# Fitting a helical minibinder to a diguanylate cyclase

How do you grip an exposed helix whose greasy stripe of leucines and methionines is bordered by charged residues? A binder has to cover the stripe, accommodate the charges, and meet the polar loops at its end. That is the problem on this diguanylate cyclase from Parasphingorhabdus.

Target: MRYVFLTVDVHQQQNSVAAYNSNNGYLQRIRIVSDDESRQSGDQNECSKCEDLQQQMQGLQARLQEMERLAHHDVLTGLPNRRYFIKSLENRVARCLRYGDNSALLFLDVNNLKKINDNHGHGAGDLALSHLGQLLSTHVRQSDFVARIGGDEFGILLDNLDGDEVERKISILLDRISKSEIQYQETALSLRVAIGYCFVGPRDTVTELLSRADAAMYAKKDAGT

Starting minibinder, 83 residues: NHIKTEKEINDELRDSYRKQLQDYLVEIRKYLRQLEELLIKLRKAKSGKKKDEISDEANRVKNKMLAVMDKFDKTYEKLKKVP

Computed backbone of the complex, before any changes:
């Protein structure tokens, strides 16, 4: 440790001194512990390095927990991100194989996001995406899963629905989206979306599922232009 | 040669940054486990010399962990800027 001690007013700085740390160029306050205090408080002295390390580890663990949250969620919408969505889809494939659970994978594309950005700037596109994320989140059940998986793409996992129920859910979502009024400054923005879906089968790979949902979505996108 | 769209470029860039963030988290978790093991050793150590050696190693591991955490933060800031 490379410290240069400075003059210290002992009356005002009872168990500490100012020291210059030449390794990082900062003044630091260093606690001074007398030998008599250390020996009279032997358990405390023996444990002081342990307590310091434990306290530092608690802080690092809290920072790690926040980093894990950030790594799994989309910055703009707060929704789960693509990586989290893939994990969730993998779990549903496994549950389908093991228990016969029924799940649908939906892809949603915002067809006019580029037009919104070009006409009104990226702030308008960001607002539209955030609005859509909130709308999707409030129109699914707690057991369902909503994620932003790309710049203009969202993924949805619906559990325990048959084909008629999935089609009805999609119709409800399209209706809610079409009726949304998004105000950006003095302009009303509207969203145009395409939704395709497929059911999760027990022998599907994630890659196959993503490809089928994408193709179904693309077919709706071409029809709607 | 396929000419990538702006969307494809941005999607690939986001995916690349997210992979980097996951790799950093694996490394950070590894360092945290090492600190947990060192804390157990520090609690069992009976001599001041041994305690100093374990504490010095813990500081080295902590500094490696903090360096990776800084890489995470920098990569996350880049991810936020992808259109």

Every structure and binding outcome here is computed, and none is measured. Two binder helices lie along the target helix, and each variant is compared with the working design, the best one so far.

## Along the target helix

L25I/A58V changes binder L25, which rests on target M67 and E68, and A58, which meets target L53. The calculation has no preference. I25 keeps only E68 and V58 stays on L53, so these β-branched side chains reach nothing new.

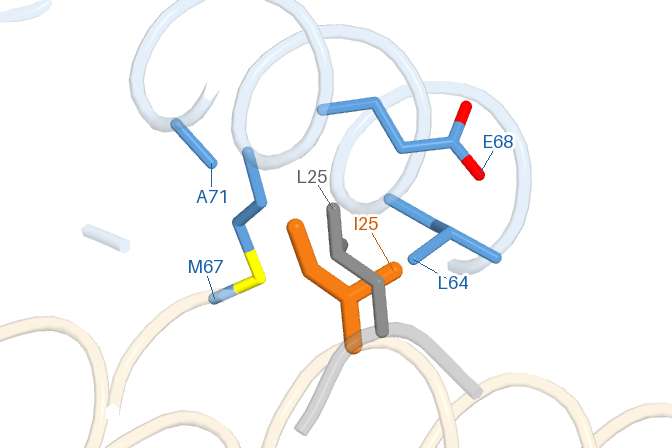
L25I beside target L64, M67, E68 and A71, with the old side chain gray, the new one orange and target residues blue. These views use one predicted model apiece and draw its polar contacts as dashes; a bond that most other predictions lack is treated as absent in the text.

K62Q/M69Q alters two helix 2 residues: K62 hydrogen-bonds to target Q56, and M69 lies across target L60, R63, L64 and M67. Predicted binding holds level. Q62 preserves the hydrogen bond, while Q69 retains just M67. Binder I28 now also touches M67, which may offset the loss.

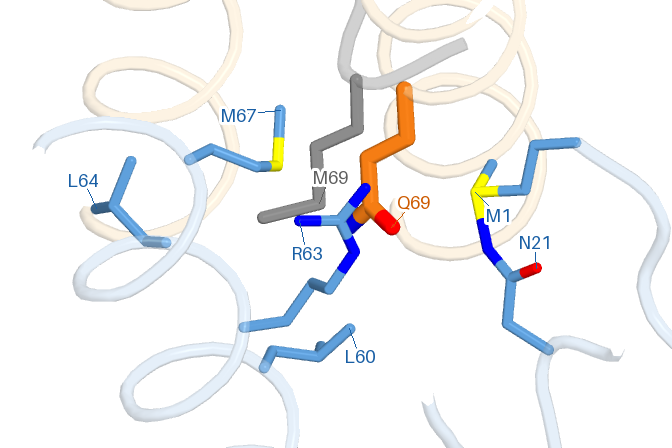
M69Q with target L60, R63, L64 and M67.

In R14I/S55R, binder R14 starts without a stable partner and S55 only grazes target K49. The pair makes no real difference in silico. I14 stays unengaged. R55 forms a salt bridge to target E46, but it also crowds the positive K49, which loses its bridge to binder D52. These effects plausibly cancel.

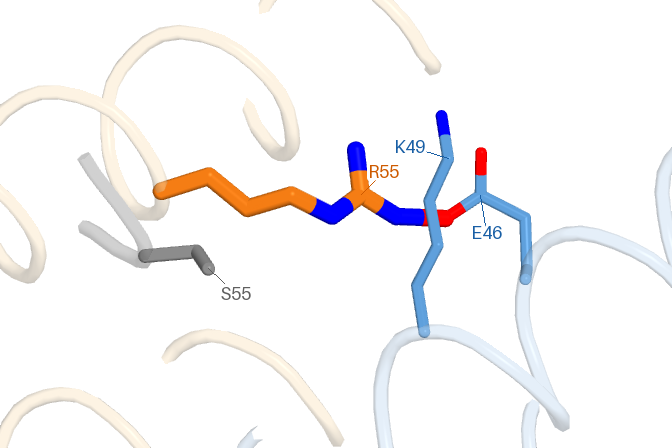
S55R with target E46 and K49.

Q22V/R29K replaces helix 1 residues Q22, which lies against target R83, and R29, which pairs with target E68. This variant is predicted to bind better and becomes the working design. V22 hardly reaches R83, while K29 keeps the salt bridge and adds packing on L64 and E68. Lysine's hydrocarbon stem may suit this boundary between greasy and charged surface, but neither mutation is tested alone.

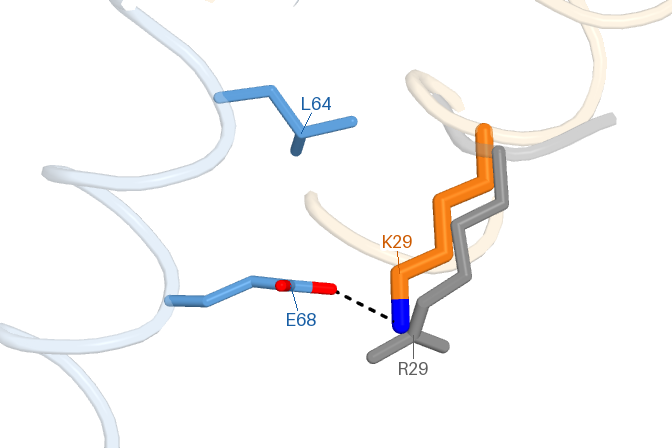
R29K with target L64 and E68.

## Around target R63, M67 and V75

D73E lengthens a binder acid that pairs with target R63. The prediction is essentially unchanged. E73 keeps the bridge and also touches M67, so either acid seems to serve.

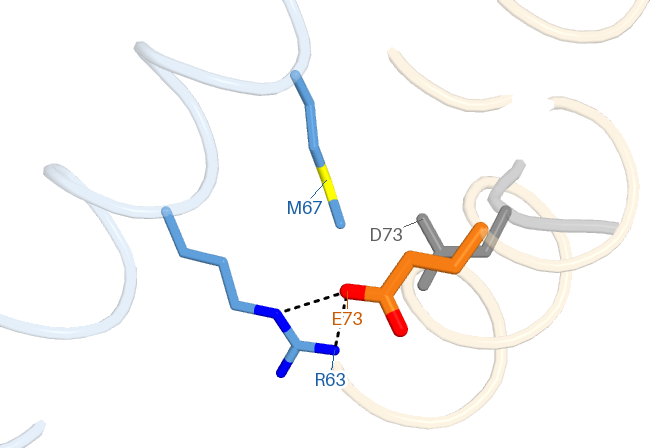
D73E with target R63 and M67.

L79K comes near the end of helix 2, where the leucine sits against target loop residue V75. It underperforms in silico. K79 finds no lasting partner, binder L21 loses target A71, and binder R18 ends up near the like-charged target R83. Valine offers nothing to an ammonium group, so losing nonpolar cover is a likely cause.

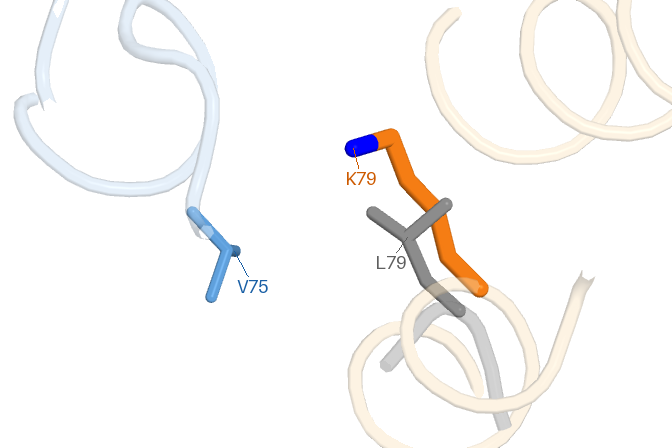
L79K with target V75.

M69E puts an acid in place of the binder methionine spanning target L60, R63, L64 and M67. The calculation rates it about even. E69 touches only M67, and binder D70 loses its bridge to R63. As with glutamine here, the thinner contacts don't explain the tolerance.

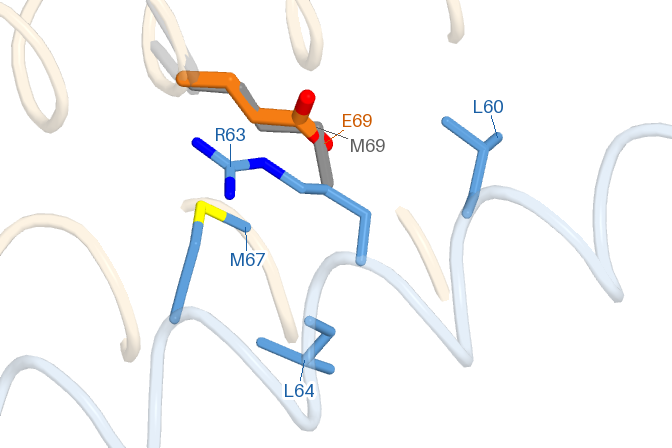
M69E with target L60, R63, L64 and M67.

D70E extends that neighboring binder acid, another partner of target R63. Predicted binding neither rises nor falls. E70 makes no persistent contact, so this bridge looks dispensable, perhaps because binder D73 also serves R63.

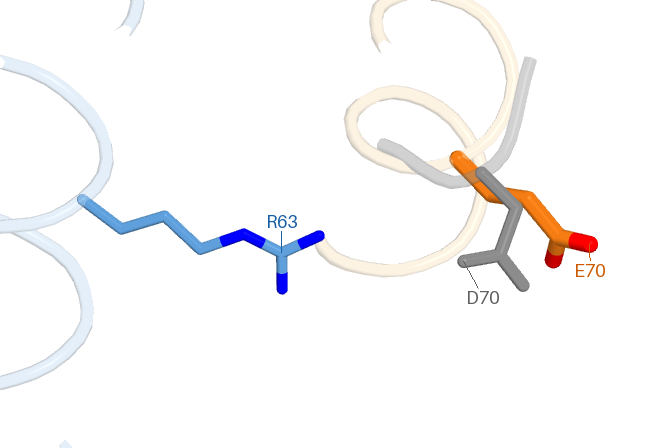
D70E with target R63.

L21F/F72Y enlarges binder L21, which touches target A71, and F72, which covers target M67, L70 and A71. The calculation disfavors the pair. F21 stays on A71. Y72 hydrogen-bonds to the backbone of M67 and A71 but no longer packs on L70 or A71. A hydroxyl may be a poor trade for that packing, or F21 may be too bulky; this variant cannot separate them.

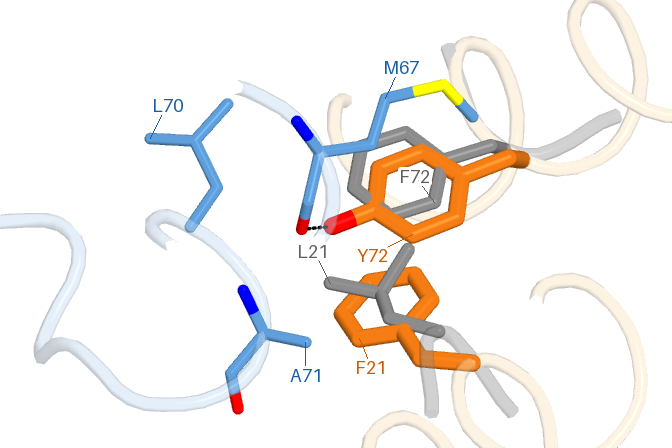
L21F/F72Y with target M67, L70 and A71.

## The helix flank and adjoining loops

A58W swaps the small helix 2 residue on target L53 for a large ring. It performs much like the working design in silico. W58 spreads over L53, Q56 and M57, but binder L39 loses L53, so the ring may partly replace existing packing.

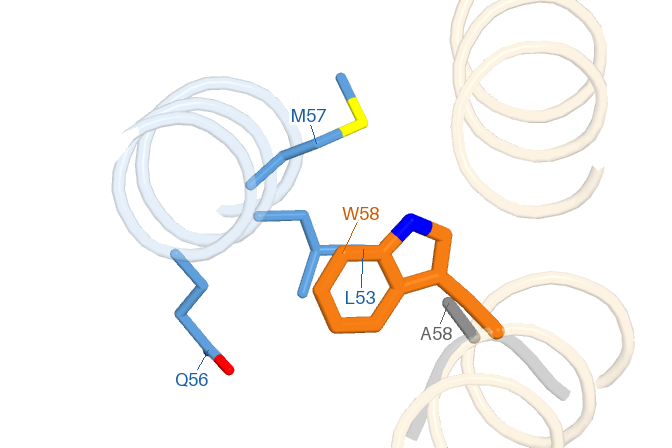
A58W with target L53, Q56 and M57.

R18Y changes a helix 1 arginine that only brushes target N81 and R83. The variant is predicted to bind far better and takes over as the working design. Y18 packs against target A71, H73 and N81 and hydrogen-bonds to the backbone of H73 and V75. Tyrosine probably fits because its ring fills the corner where helix turns into loop, while its hydroxyl reaches main-chain groups that loops often leave available. It also removes a positive charge near R83.

Binder K7 gains a bridge to target E153 as well. That bridge also appears with L21F/F72Y and A58W, so it is unlikely to explain the jump.

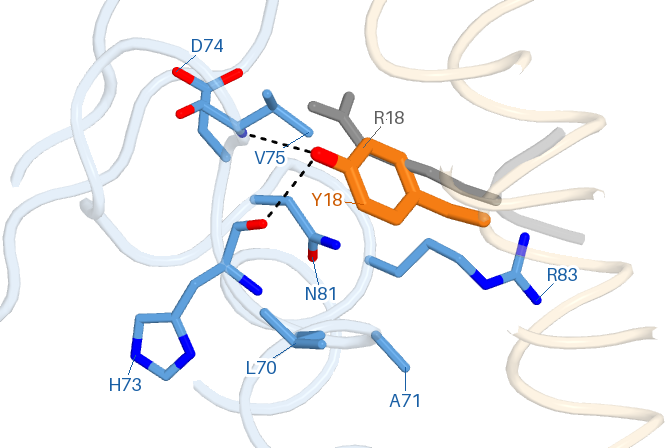
R18Y with target A71, H73, V75, N81 and R83.

## The charged rim and helix 1

K51E reverses the charge of a helix 2 lysine paired with target E46. The calculation is indifferent. E51 bridges to target R39 instead, suggesting that this rim has a partner for either sign.

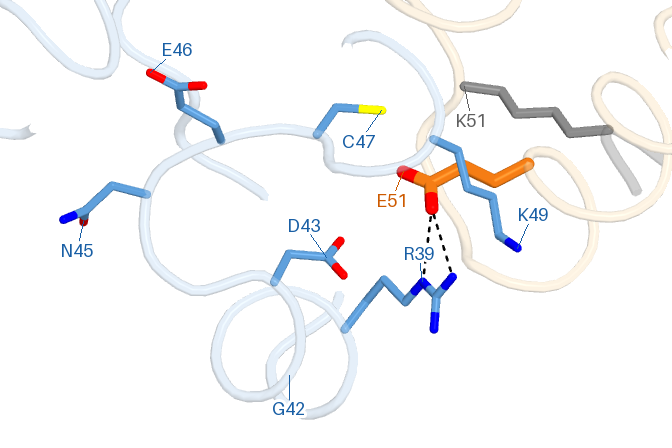
K51E with target R39 and E46.

D15S/K19E changes binder D15, which forms a salt bridge to target R83, and K19, which lies against the same arginine. The result is a tie in silico. S15 disengages and E19 takes up the bridge, so the acid can apparently move by a helical turn.

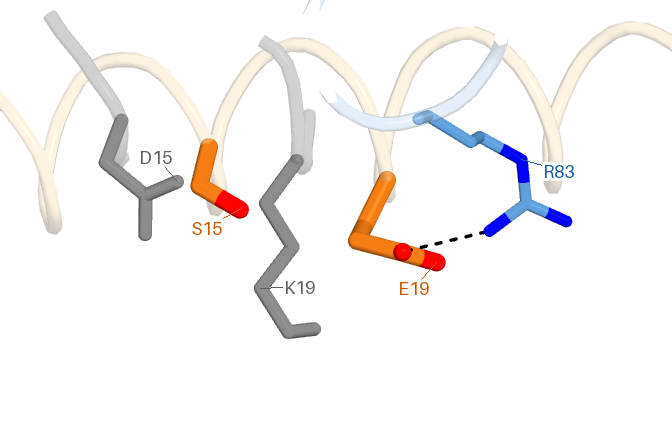
D15S/K19E with target R83.

R14S removes a binder arginine that now sits close to target R148, a like charge. Predicted binding stays about where it was. S14 has no regular contact, and any repulsion relieved seems to have been minor.

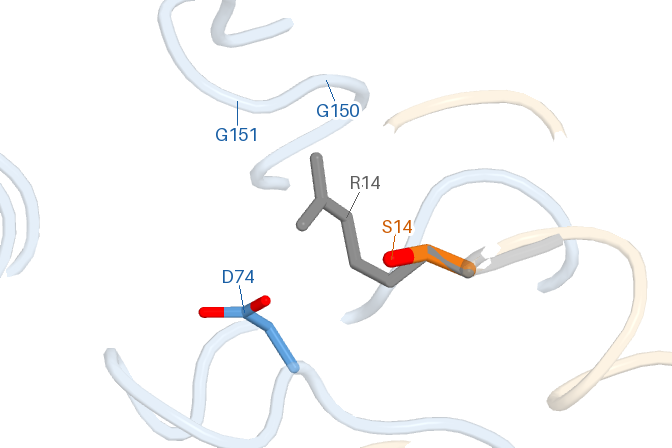
R14S with target D74, G150 and G151.

R14I/I28K replaces that same arginine along with binder I28, which packs on target L64 and M67. This variant is predicted to bind worse. I14 touches nothing consistently. K28 still lies on L64 and M67 and hydrogen-bonds to the backbone of target L60, while binder K7 loses target D152 and E153. Since earlier changes at position 14 are tolerated, the likelier cause is the charge placed on the nonpolar stripe, though I28K is never tested alone.

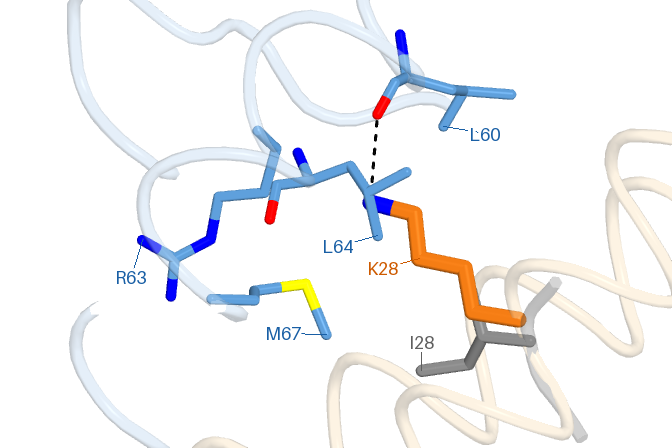
I28K with target L60, R63, L64 and M67, the old binder overlaid on the new pose.

## What this target wants

The best design carries R18Y/Q22V/R29K. It far outperforms the start in silico, and its interface is predicted with confidence.

Final sequence: NHIKTEKEINDELRDSYYKQLVDYLVEIKKYLRQLEELLIKLRKAKSGKKKDEISDEANRVKNKMLAVMDKFDKTYEKLKKVP

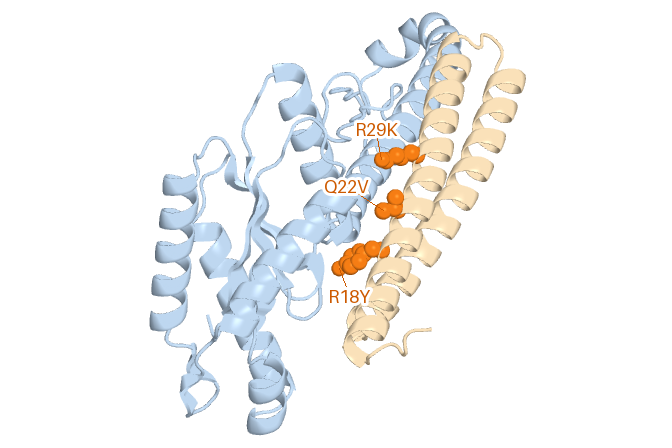
The final complex, with the target pale blue, the binder pale orange and side chains that differ from the start as orange spheres.

Above all, the predictions favor tyrosine at binder position 18, packed at the helix-loop corner and bonded to the target backbone. They also favor V22 with K29, the lysine lying across target L64 and pairing with E68.

Nonpolar binder residues line the rest of the modelled grip: I28 on target L64 and M67, L21 and F72 around A71, and L79 on V75. Binder L35 and L39 cover target M57, though they are never varied. The calculation argues against lysine at 79, probably against lysine at 28, and against combining F21 with Y72.

Binder positions 14, 51, 58, 69, 70 and 73 tolerate the substitutions tried, and added or rearranged salt bridges on the rim bring no predicted gain by themselves.